# Tuning a minibinder against BarA

A lone tyrosine sits among leucines and polar side chains at one site on BarA, a hybrid sensory histidine kinase from Bythopirellula. That site is the target for our 66-residue minibinder. Every structure and outcome here comes from computation, with nothing measured at the bench.

Target, possibly a single domain: MQVSQTLQPIYSVFGDNPNLAELVEIFVSELPQRVETLQSHAEVEDWESLSRVAHQLNGNASSYGFPQLSTLAARIEYACRGENSSDEILRSLDNFVEQCELVRAGAAA

Starting binder: SGFRERLRIARRTIERLGDEDPEAIERLARIARNELLNNDPDLTPEERARIRAMTPEERAAYIRAL

The binder meets the site mainly through two helices. Each variant is built on the best design so far and compared with it. Mutations are always in the binder, and target residues are marked as such.

## R to Q at position 12, L to N at position 28

Q: R12 has no steady contact, while L28 rests against target L20. How would these mutations change predicted engagement?

A: They weaken it greatly, leaving no reliable pose. A polar amide may be a poor neighbour for leucine, though either mutation could be responsible.

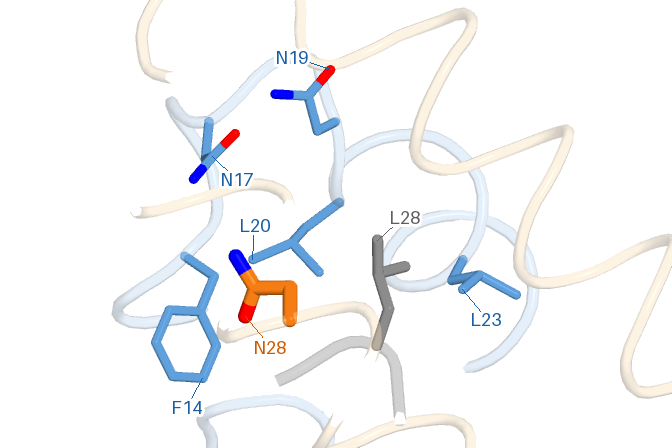
L to N at position 28, overlaid on the earlier pose near target L20, with the old side chain gray, the new one orange and target residues blue. The close-ups each come from a single predicted structure, whose polar contacts are dashed; the discussion ignores those that don't recur across predictions.

## R to Y at position 12, I to L at position 31

Q: R12 lacks a steady partner, and I31 nestles against target L23, S63 and Y64. How does this variant compare in predicted affinity?

A: It falls far short, with no dependable placement. Leucine branches differently from isoleucine and may fit poorly, but Y12 could also contribute.

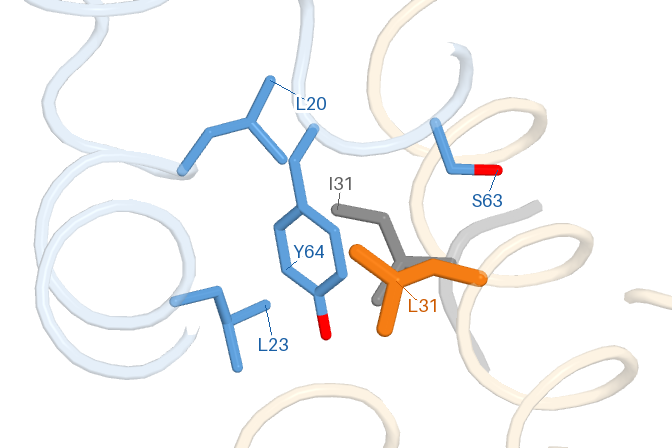
I to L at position 31, beside target L23, S63 and Y64.

## R to F at position 27, N to D at position 38

Q: R27 lies against target F14 and L20. N38 touches target Q56 and hydrogen-bonds to target N60. What happens to modelled recognition?

A: It suffers badly. F27 keeps both neighbours, but D38 only grazes its partners, and I31 loses target L23. Replacing a hydrogen-donating amide with an acid is the likelier problem.

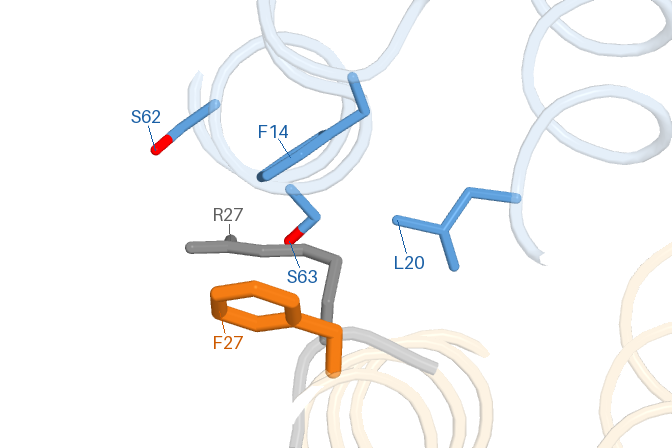
R to F at position 27, beside target F14 and L20.

## R to M at position 6, R to Y at 12, I to Y at 31, N to Q at 38

Q: R6 touches target L23 and I26 and forms a salt bridge with target E30. R12 is free, I31 meets target L23, S63 and Y64, and N38 meets target Q56 and N60. Is predicted binding more or less avid?

A: Much less, with no trustworthy pose. Tyrosine may crowd position 31, but four simultaneous mutations obscure the cause.

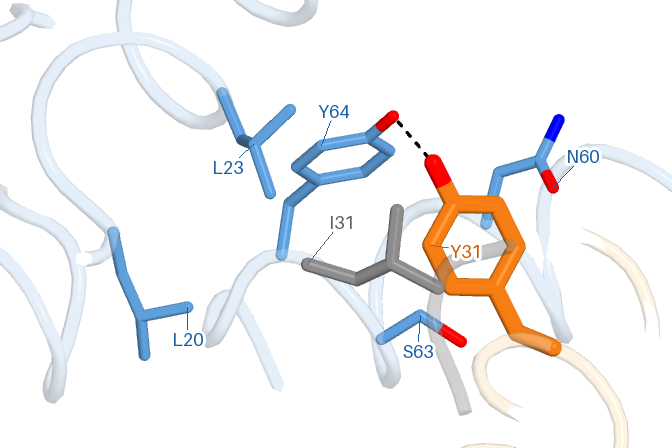
I to Y at position 31, near target L23, S63 and Y64.

## N to S at position 34, N to Y at position 39

Q: N34 hydrogen-bonds to the backbone of target G59, and N39 has no steady contact. True or false: these mutations strengthen predicted binding.

A: True, and both carry forward. S34 hydrogen-bonds to target N60, while Y39 hydrogen-bonds to target R34 and leans on target Q56. N38 trades target N60 for backbone hydrogen bonds with target Q56, and E35 picks up target N60. The richer polar network plausibly explains the gain.

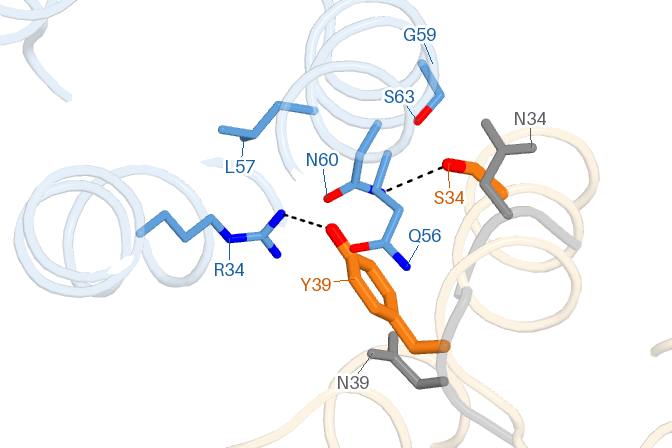
N to S at position 34 and N to Y at 39, near target R34, Q56 and N60.

## N to D at position 38, Y to A at position 39

Q: N38 hydrogen-bonds with target Q56, and Y39 reaches target R34 and Q56. How would this pair change computed engagement?

A: It weakens engagement. D38 touches target Q56 without hydrogen bonds, A39 has no steady contact, and E35 loses target N60. Both mutations probably thin the network.

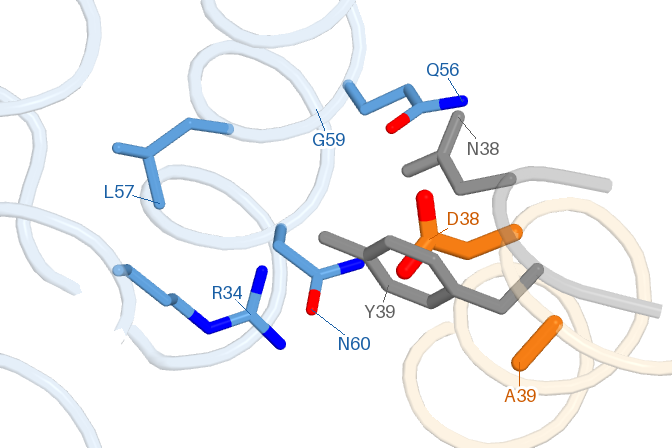
N to D at position 38 and Y to A at 39, near target R34 and Q56.

## S to R at position 1, N to H at position 38

Q: S1 grazes target E30, while N38 bonds with target Q56. How does the variant's expected affinity compare?

A: It falls short. R1 finds no steady partner. H38 touches target Q56 and G59 and keeps its own backbone's hydrogen bond, but loses the one to the target's backbone, which may require asparagine's geometry.

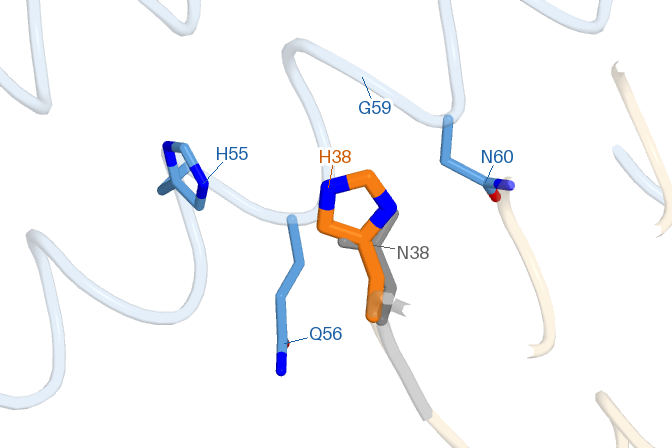
N to H at position 38, beside target Q56 and G59.

## F to W at position 3, R to Y at position 27

Q: F3 has no steady contact, and R27 meets target F14 and L20. What is the effect on predicted recognition?

A: Recognition improves, so both stay. W3 remains off the interface, and Y27 keeps the same neighbours. S34 and Y39 gain hydrogen bonds to target N60, while E35 loses contacts with target N60 and Y64. Shedding a charge beside hydrophobic residues may help, though W3 could matter too.

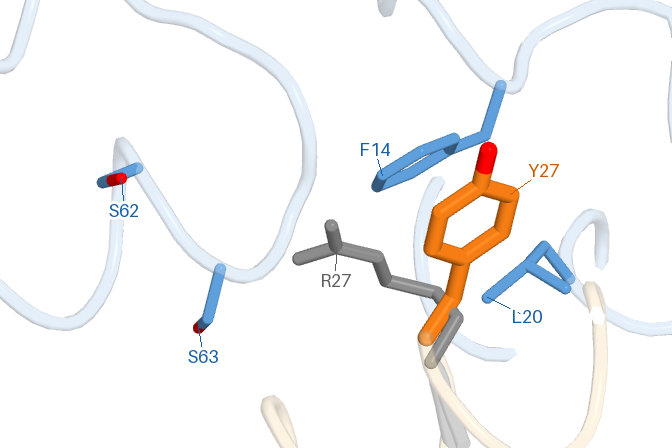
R to Y at position 27, beside target F14 and L20.

## L to M at position 17, S to G at position 34

Q: L17 touches target N19, and S34 hydrogen-bonds to target N60. Does the mutated binder bind more or less avidly in the model?

A: Less avidly. M17 keeps its neighbour, but G34 has no steady contact. R6 gains contacts, while D21, I31 and N38 lose some. Glycine lacks serine's hydroxyl and loosens helices, making it the likelier cause.

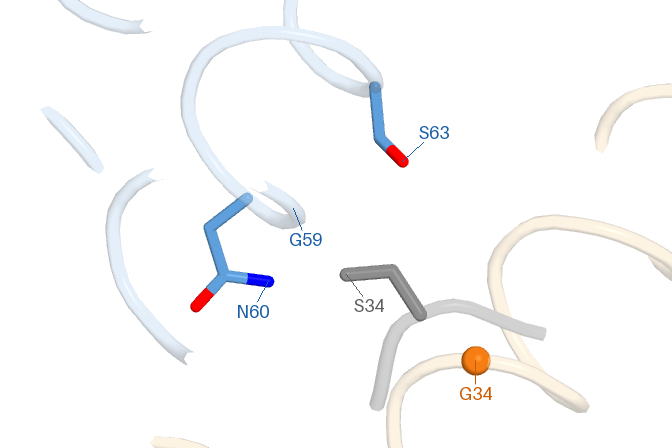
S to G at position 34, near target N60 and S63.

## I to R at position 9, A to G at 10, Y to L at 27, L to A at 28

Q: I9 touches target E22 and L23, and A10 grazes that leucine. Y27 meets target F14 and L20, and L28 also meets the latter. True or false: these mutations strengthen predicted binding.

A: False; it is essentially unchanged, and none is kept. R9 touches target I26 and takes over a salt bridge to target E22 that R12 makes in the best design so far. L27 keeps its neighbours, while G10 and A28 only brush the target. Gains and losses may cancel.

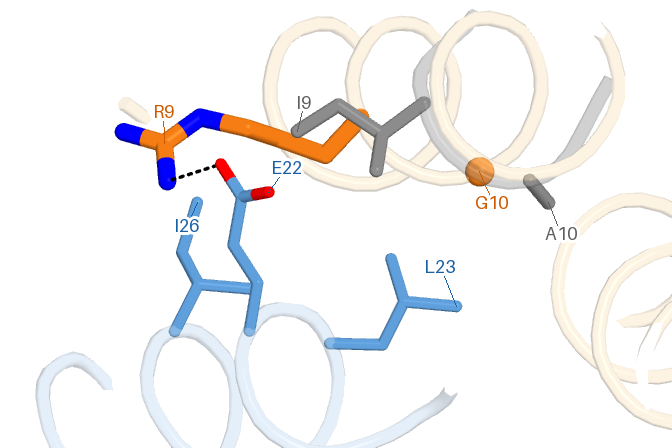
I to R at position 9 and A to G at 10, near target E22, L23 and I26.

## I to S at position 9, A to L at position 10

Q: I9 lies against target E22 and L23, and A10 skims the latter. How would these mutations alter modelled engagement?

A: They weaken it. S9 hydrogen-bonds to target E22, and both new residues touch target L23. However, I31 loses that leucine, and L17 and D21 lose target N19. Bulk at position 10 may displace the binder.

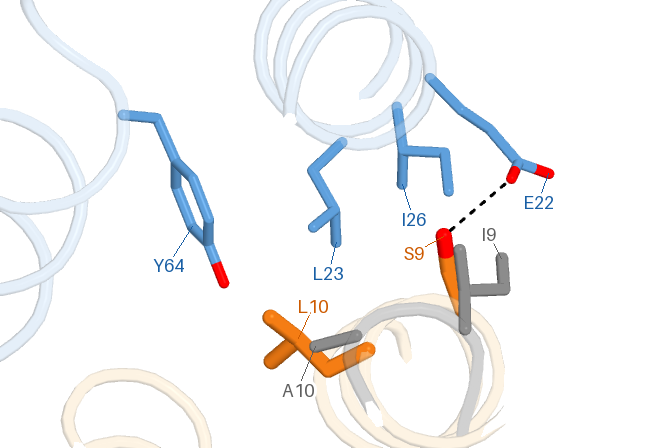
I to S at position 9 and A to L at 10, beside target E22 and L23.

## A to V at position 10, D to L at 21, Y to M at 27, R to S at 30

Q: A10 grazes target L23, D21 hydrogen-bonds to target N19, Y27 meets target F14 and L20, and R30 brushes target S63. How does predicted affinity compare?

A: It falls short. L21 loses the hydrogen bond, M27 keeps its neighbours, and S30's backbone bonds to target S63. V10 presses on target L23 while I31 loses it, again hinting at crowding, though no mutation is isolated.

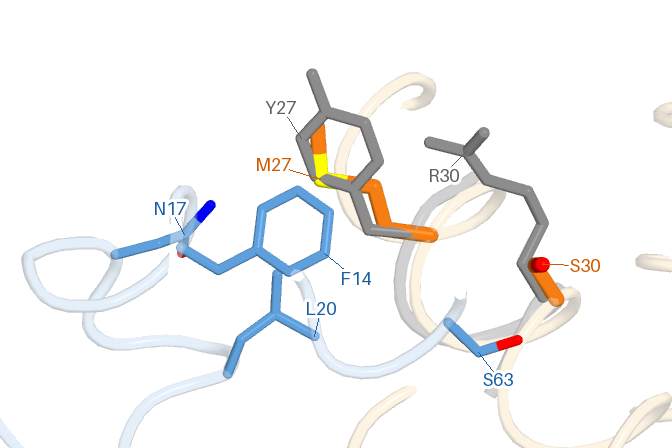
Y to M at position 27 and R to S at 30, near target F14, L20 and S63.

## I to N at position 9, A to G at position 24

Q: I9 touches target E22 and L23, and A24 skims target N17 and N19. What happens to computed recognition?

A: It suffers greatly. N9 keeps both neighbours and hydrogen-bonds to target E22, but G24 has no steady contact. L28 and I31 lose target L20 and L23, respectively. Both replacements are poor helix formers, which may unsettle the packing.

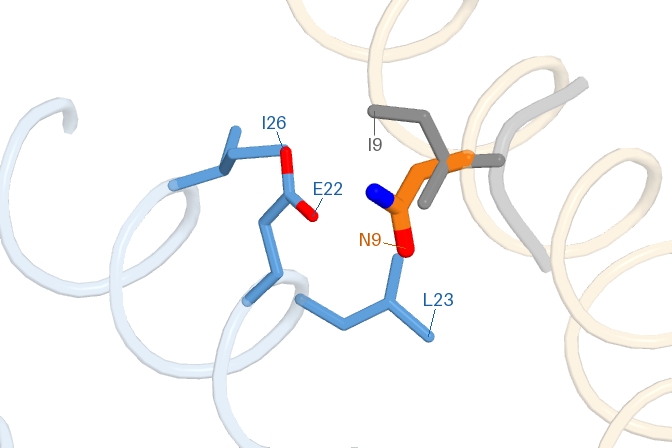
I to N at position 9, near target E22, L23 and I26.

## I to Y at position 31, S to G at position 34

Q: I31 sits against target L23, S63 and Y64, and S34 bonds to target N60. Is the variant expected to bind more or less avidly?

A: Far less, with no credible pose. The earlier G34 variant fares less badly, suggesting that tyrosine is too bulky at position 31.

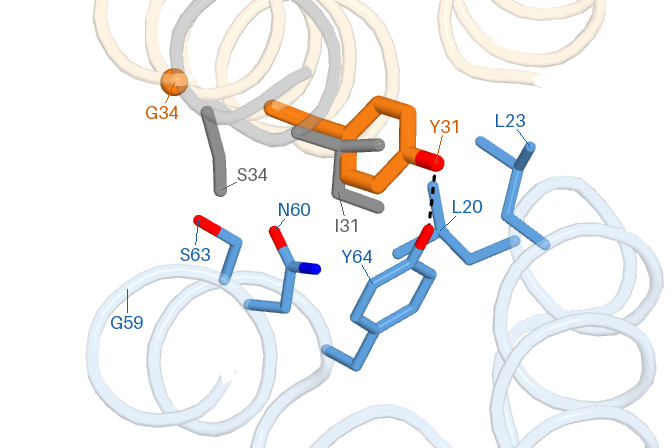
I to Y at position 31 and S to G at 34, near target L23, N60 and Y64.

## R to E at position 6, R to K at 12, Y to H at 27, R to A at 30

Q: R6 and R12 form salt bridges with target E30 and E22, respectively, though R6 also sits near positively charged target R34. Y27 meets target F14 and L20, and R30 grazes target S63. True or false: these mutations strengthen predicted binding.

A: False; it looks unchanged, and none carries forward. Both bridges vanish, and E6 sits near like-charged target E30 while touching target L23 and I26. H27 and A30 keep the old contacts. These bridges apparently contribute little.

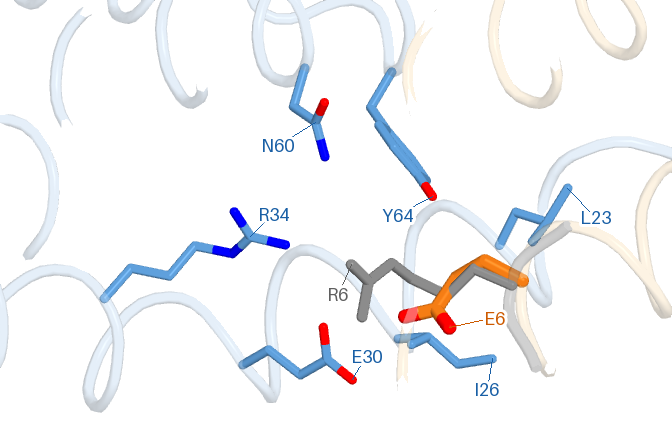
R to E at position 6, near target I26, E30 and R34.

## R to E at position 12, E to G at 20, D to L at 21, Y to A at 27

Q: R12 pairs with target E22, E20 has no steady contact, D21 hydrogen-bonds to target N19, and Y27 meets target F14 and L20. How would these mutations change predicted engagement?

A: They strengthen it, and all are kept. E12 and G20 have no steady contacts, L21 only brushes target N19, and A27 retains both neighbours. S34 loses its bond to the target's backbone. The contacts do not explain the gain.

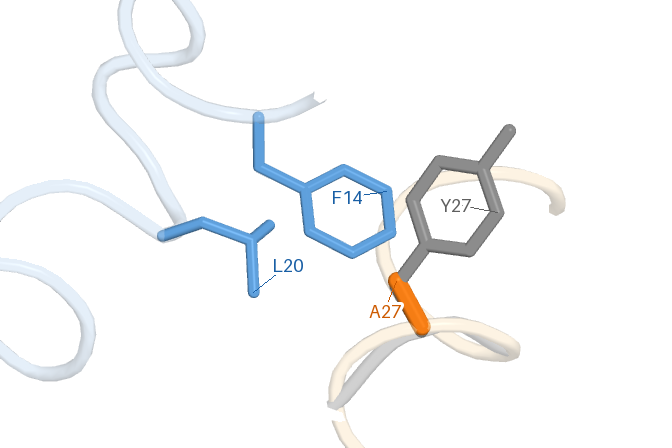
Y to A at position 27, beside target F14 and L20.

## What the predictions favor

That last variant is the best overall, with a confidently modelled interface and far better predicted binding than the start. It carries W3, E12, G20, L21, A27, S34 and Y39.

Final binder: SGWRERLRIARETIERLGDGLPEAIEALARIARSELLNYDPDLTPEERARIRAMTPEERAAYIRAL

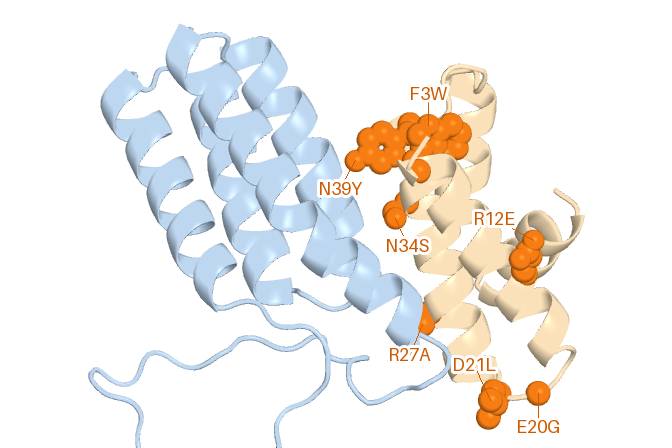
The final complex, with the target pale blue, the binder pale orange and side chains that differ from the start as orange spheres.

The predictions favor isoleucine at binder position 31, against target L23, S63 and Y64. Every variant that replaces it, or loses its contact with that leucine, fares worse. Around it, they favor hydrophobic I9 and L28 against the target's leucines, with a small residue at position 10. Position 27 tolerates side chains from alanine to tyrosine.

At the polar end, they favor a small hydroxyl at binder position 34 for target N60 and S63, asparagine at 38 for target Q56, and tyrosine at 39 for target R34, Q56 and N60. Salt bridges from binder positions 6 and 12 look dispensable.

Because mutations come in groups, the cautions are inferences: avoid short polar residues at binder positions 9 and 28, bulk at 10, glycine at 24 or 34, and replacements for I31 or N38.